Mutations in a 68-residue minibinder modelled against LptC

Target, the bacterial LPS export ABC transporter periplasmic protein LptC: MKYFLIASLFLFISCDKKTDEINKLFYSTNRPMEVAKNIDMIYSDSARILFRMESPILRTLKNDKDKIIEYPQGIKISFLDNNKNANSWLVADRAINKIRQKQFIVRGNVKLFNNKNDKLETSELIWDEKEEILKTNKFVKFTSPDKGDTIYGYGFESNKDFTEFEIKNRLSGKVVEDIIKDIK

Starting binder: ELLELDILGIRIPLSKDDKPYEEKESEDDKYTIKIYNLENGKYKIKVYLYFDKDGNQVFIRLEITKKN

In silico complex, binder last:
């Protein structure tokens, strides 16, 4: 994989475009000065191992009031048990960690799945570190091999292991057909 | 300077003056790995910096443990 050699100046142009578009939505158009590349991180606290995070680029915004960390080129989070085995996974095109709010927000082709192959797809998901829950108010698509059905709704809440969850405001088949047409 | 990374609100206290705890070649011989054992307040931080044969830093692996 050669996405990461920043000494290769000709790759710089592509990274700048992505970064600028992401930053336009949330902050001033200033480009972050320093970044970490190709990160693989395991985080544990004193009680348990929590997660592994992988991302091609991490950028820290130098504003101590709102300490913001961006992941503009994708992120994968594996939620771990105490044996360091992953039981659920979160993947998205980008993420923002709002440190003071203790919220980790993922956006773009968001997929949450577990080792039972239950899958949730949405445009945005928030990992609330205080409550240790994953949630969104956005449109969601849920699939489960055990149920054989696809469920659509507005809203979702789950524990980090994706073993206890709720799809809120479930939609009927007719309403879903209209919404899927409009989303496309 | 070497790693200005603030992840989960945790600053990684690695500087140019720090000496690696261990330095080794990767098993595929593509990288030199510099390993650091650091602490920052209530965290233990192990950092693995991967350097290609040209000396460029290409990968970062972190193990962060909150102490109790």
């Amino acid at each position: 994989m050669k996405y990461f050699l920043i000494a290769s100046l000709f790759l710089f142009i592509s990274c700048d475009k992505k970064t600028d578009e992401i930053n336009k939505l949330f902050y001033s158009t200033n480009r972050p000065m320093e970044v970490a590349k190709n990160i693989d991180m395991i985080y544990s606290d004193s009680a348990r191992i929590l997660f592994r995070m992988e991302s091609p680029i991490l950028r820290t915004l130098k504003n101590d009031k709102d300490k913001i960390i961006e992941y503009p080129q994708g992120i994968k989070i594996s939620f771990l048990d105490n044996n360091k085995n992953a039981n659920s996974w979160l993947v998205a095109d980008r993420a923002i960690n709002k440190i003071r709010q203790k919220q980790f927000i993922v956006r773009g082709n968001v997929k949450l799945f577990n080792n039972k192959n239950d899958k949730l797809e949405t445009s945005e998901l928030i990992w609330d570190e205080k409550e240790e829950i994953l949630k969104t108010n956005k449109f969601v698509k849920f699939t489960s091999p055990d149920k054989g059905d696809t469920i659509y709704g507005y809203g979702f809440e789950s524990n980090k292991d994706f073993t206890e969850f709720e799809i809120k405001n479930r939609l009927s088949g007719k309403v879903v057909e209209d919404i899927i047409k409009d989303i496309k | 300077e070497l790693l200005e990374l603030d992840i989960l609100g945790i600053r990684i206290p690695l500087s140019k003056d720090d000496k690696p705890y261990e330095e080794k070649e990767s098993e595929d011989d593509k990288y030199t790995i510099k390993i650091y054992n650091l602490e920052n307040g209530k965290y233990k931080i192990k950092v693995y910096l991967y350097f290609d044969k040209d000396g460029n830093q290409v990968f970062i692996r972190l193990e962060i443990t909150k102490k109790n």

The site centred on the target strand running from A36 to D45. Binder strand 6 lay alongside it, with backbone hydrogen bonds from residues 58, 60, 62, 64 and 66. Binder L5, I7 and L8, in strand 1 and the following loop, covered a hydrophobic patch formed by target A36, M41, F51, M53 and L58. All structures and outcomes were computed, and no binding was measured. Each mutant was built on the best design so far, termed the working design.

Modelling of F59I suggested much poorer binding. In strand 6, F59 had packed against target N38, whereas isoleucine only grazed K37 and N38. The binder shifted, and its residues 58 and 60 lost their hydrogen bonds to target N38. A side chain branched close to the backbone may have fitted poorly here.

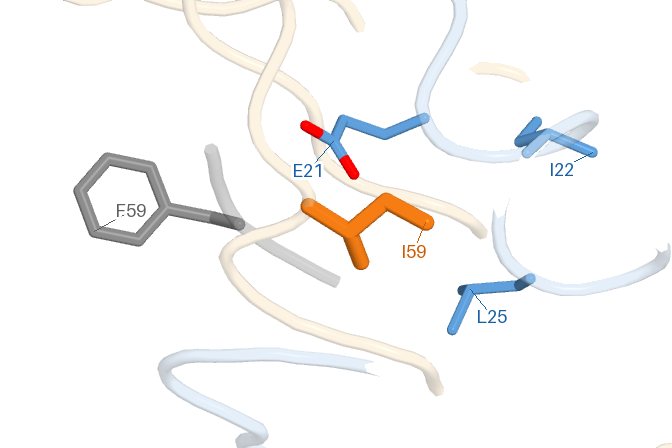
F59I near target E21, I22 and L25, with the old binder overlaid on the new pose (old side chain gray, new orange, target residues blue). In every panel, a dashed line is a polar contact in that particular model; the description keeps to bonds found in a majority of the models.

The predicted effect of F59M with I64E, both in strand 6, was a large reduction in binding. No reliable pose emerged. I64 had rested on target M41 and Y43 while pairing with the backbone of I42 and S44. A carboxylate would plausibly be costly on that nonpolar surface, although the mutations were not separated.

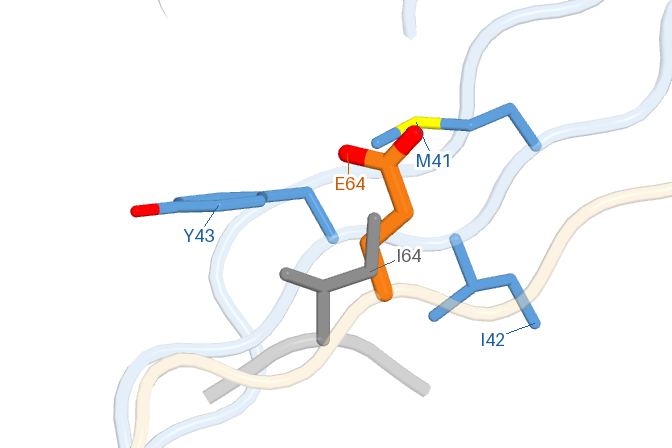
I64E with target M41, I42 and Y43.

The I7D mutant was expected to bind far more weakly than the working design. From strand 1, I7 had reached target M41, M53 and L58, but aspartate met I99 instead. The pose moved, binder L8 left target F51, and binder I10 and Y43 left target Y43. The hydrophobic patch probably could not accommodate a charge.

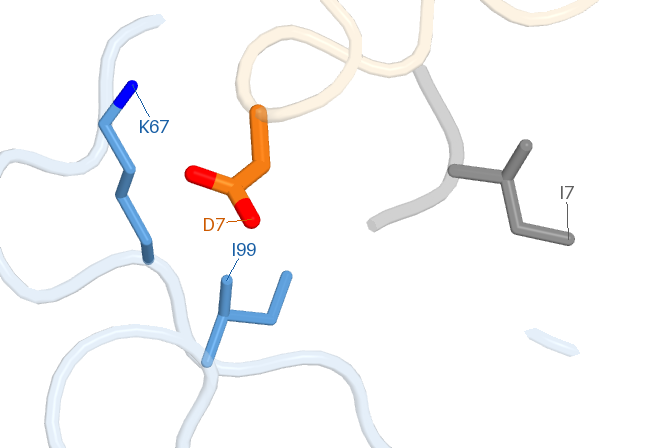
I7D with target K67 and I99, the old binder overlaid on the new pose.

For T65Y, predicted affinity showed no real departure from the working design. The strand 6 threonine had only brushed target S44, and tyrosine packed against S44 and S46. Covering these small polar residues with a ring apparently added little.

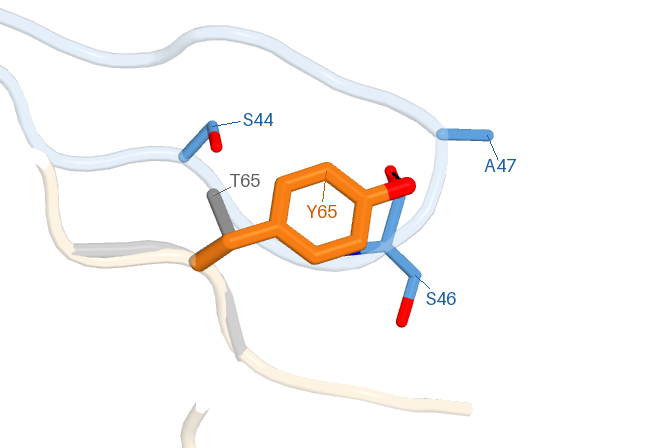
T65Y with target S44, S46 and A47.

Modelling of Y43K with E63R suggested poorer binding. Binder Y43, in strand 5, had packed against target Y43, which lysine scarcely reached. Position 63 in strand 6 made only marginal contact with target I42 before and after. The binder shifted, and its R61 came away from target D40. Loss of the ring contact was a possible cause, but the charge reversal could also have contributed.

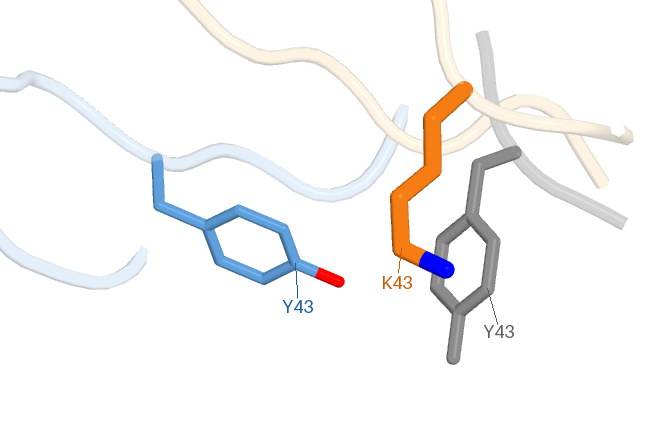
Y43K with target Y43.

The computed effect of D6F with F59M was neutral. In strand 1, D6 had formed a salt bridge with target K67 and packed on I69, while phenylalanine lay loosely near both. The salt bridge therefore seemed dispensable. M59 preserved the packing on target N38, and its tolerance here pointed to I64E as the likelier cause of the earlier loss of pose.

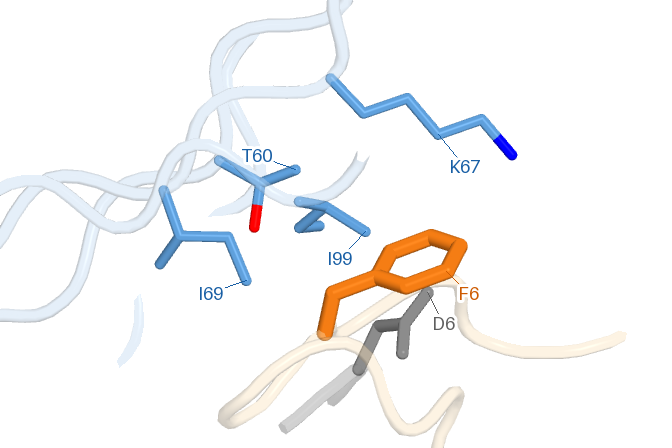
D6F with target T60, K67, I69 and I99.

The D6E mutant was expected to bind more strongly. Glutamate kept the negative charge with a longer reach, yet in this model it only skimmed target L58, K67, I69 and I99, without the salt bridge of D6. Binder I10 also lost contact with target Y43. The contacts did not account for the gain. This mutant became the working design.

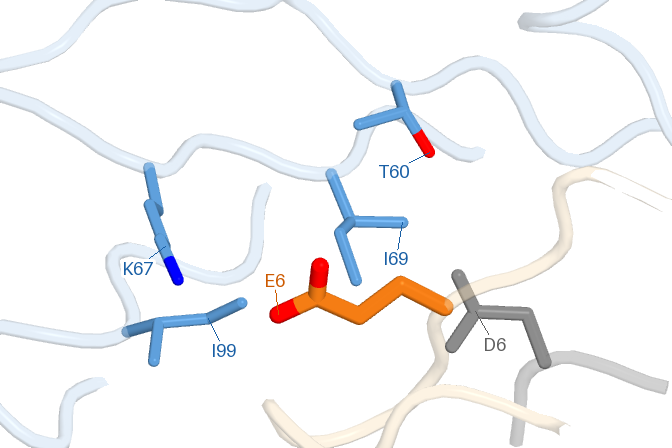
D6E with target T60, K67, I69 and I99.

For E4N with F59K, predicted affinity improved on the working design. In strand 1, E4 had been lying against target M33, and asparagine instead hydrogen-bonded to E34. F59 had packed on target N38 and D40, and lysine retained N38. Binder I10 replaced L8 against target Y43. Removing an acid near target E34 and adding a base near D40 may both have suited this acidic stretch, but neither was tested alone. Both mutations were carried forward.

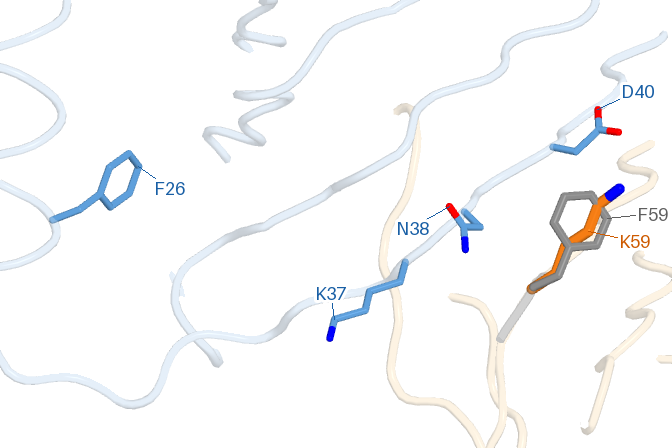
F59K with target F26, K37, N38 and D40.

Modelling of L62M with N68Y suggested unchanged binding. In strand 6, methionine kept the backbone bonds to target D40 and I42 and the packing on M41, and also reached I39. At the binder's C-terminus, tyrosine gave up the hydrogen bond from N68 to target S46 and found no lasting partner. Binder I7 also lost target M53. Gains and losses may have cancelled.

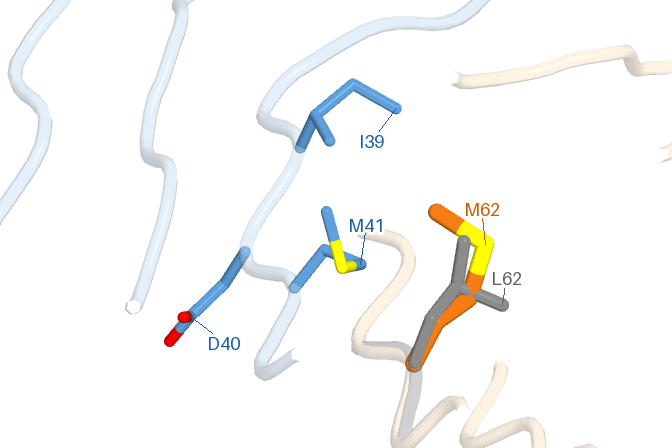
L62M with target I39, D40 and M41.

The predicted effect of T65N was neutral. In the working design, T65 now hydrogen-bonded to target S44, whereas asparagine made only faint contact. Taken with T65Y, this implied that neither the bond nor the size of this side chain mattered much.

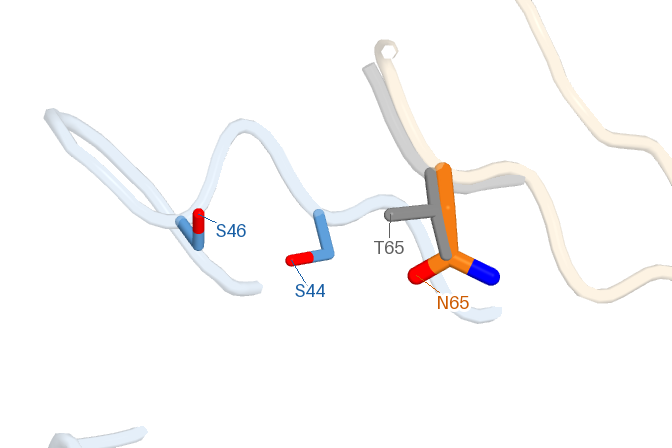
T65N with target S44 and S46.

The G9A and R61Q double mutant was expected to bind far more weakly. In the loop after strand 1, alanine packed on target I99, which glycine had hardly touched. In strand 6, glutamine largely lost the contact that R61 had made with target D40, and binder I10 left target Y43. The loop may have needed a backbone conformation available to glycine, or the positive charge near D40 may have been missed.

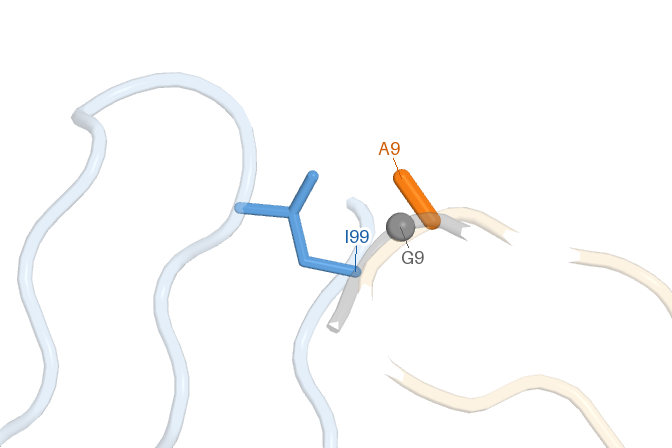
G9A with target I99.

For G9I with L62I, predicted affinity declined sharply. I9 packed on target I69 and I99, and I62 kept the leucine's backbone bonds and its contact with M41, but the binder adopted a different pose. Both mutants that replaced G9 had thus gained local packing and fared much worse. This suggested a need for glycine, although each carried a second mutation.

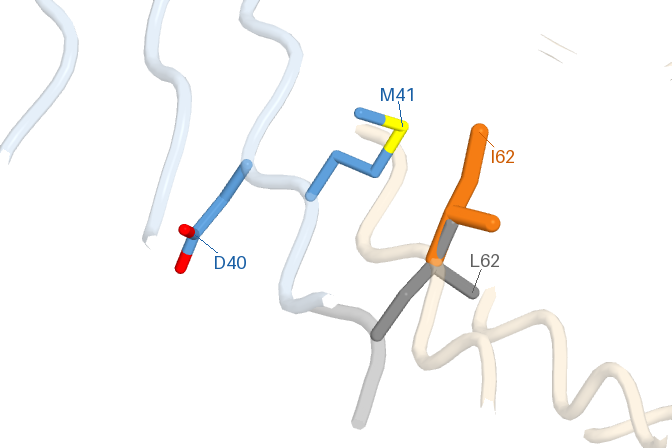
L62I with target D40 and M41.

Modelling of L5I with I60V suggested better binding. L5 had been packing on target L58, and isoleucine engaged both L58 and A36. In strand 6, the smaller V60 relinquished A36, stayed on I39, and added a backbone bond with target K37 to those with N38 and D40. The two side chains may have shared the space over A36 more favorably, letting the strands pair more closely. Both mutations entered the working design.

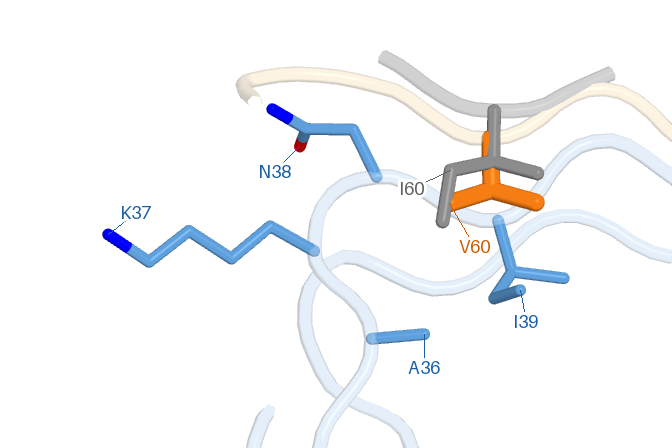
I60V with target A36, K37, N38 and I39.

The computed effect of K24Y was neutral. Neither side chain at this strand 3 position made persistent contact with the target, consistent with a location outside the interface.

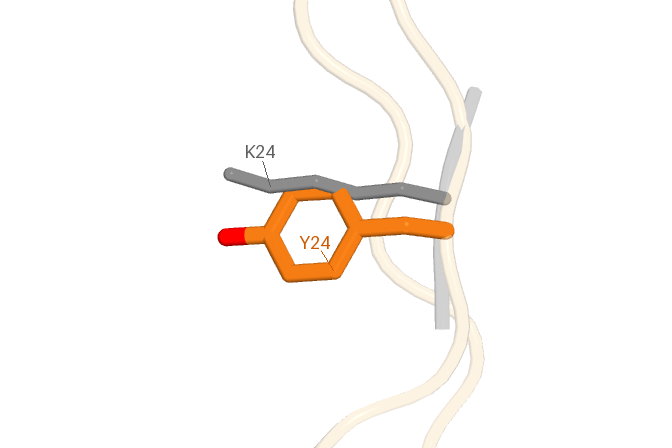
K24Y, with no target residue close enough to be drawn.

The D29G and Y43H double mutant was expected to bind on par with the working design. Loop position 29 stayed clear of the target. Histidine at binder position 43 retained the packing on target Y43 and added a hydrogen bond to it. Compared with the lysine tried earlier, this hinted that a flat ring suited the position.

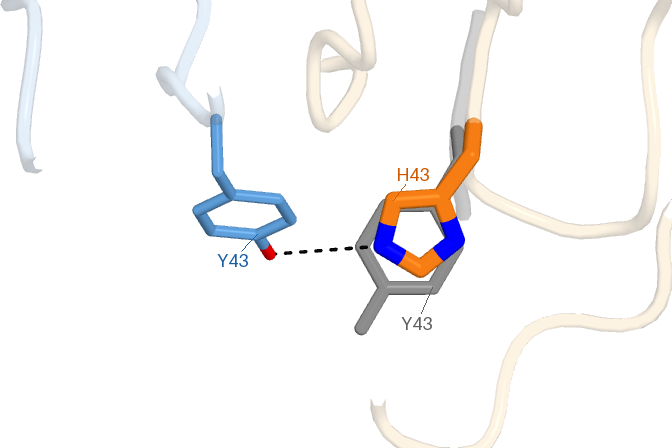
Y43H with target Y43.

The best design overall carried E4N, L5I, D6E, F59K and I60V: ELLNIEILGIRIPLSKDDKPYEEKESEDDKYTIKIYNLENGKYKIKVYLYFDKDGNQVKVRLEITKKN

It was predicted to bind far better than the starting binder, and its interface was modelled with confidence. In this model, binder E6 did form a salt bridge with target K67 and packed on I99. Binder R11 paired with target E34, although it also lay close to the like-charged K67.

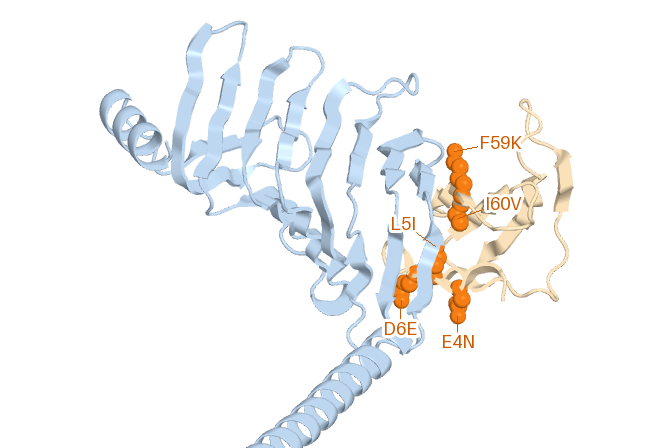
The final complex, with the target pale blue, the binder pale orange and side chains that differ from the start shown as orange spheres.

The predictions favored a binder that paired its strand 6 with the target backbone from K37 to S44 and covered the adjoining nonpolar surface. That called for aliphatic side chains at binder positions 5 and 7, over target A36, M41 and L58, with leucine at 8 against F51. Hydrophobic residues at binder 60, 62 and 64 covered target I39, M41 and Y43, and valine at 60 worked well alongside isoleucine at 5. Around this core, the models favored glutamate at binder 6, asparagine at 4 together with lysine at 59, and a ring at 43 against target Y43. Binder positions 24, 29 and 65 appeared permissive. The clearest changes to avoid were aspartate at 7 and isoleucine at 59. On the less certain evidence of double mutants, the predictions also argued against an acid at 64 and for keeping binder G9 and R61.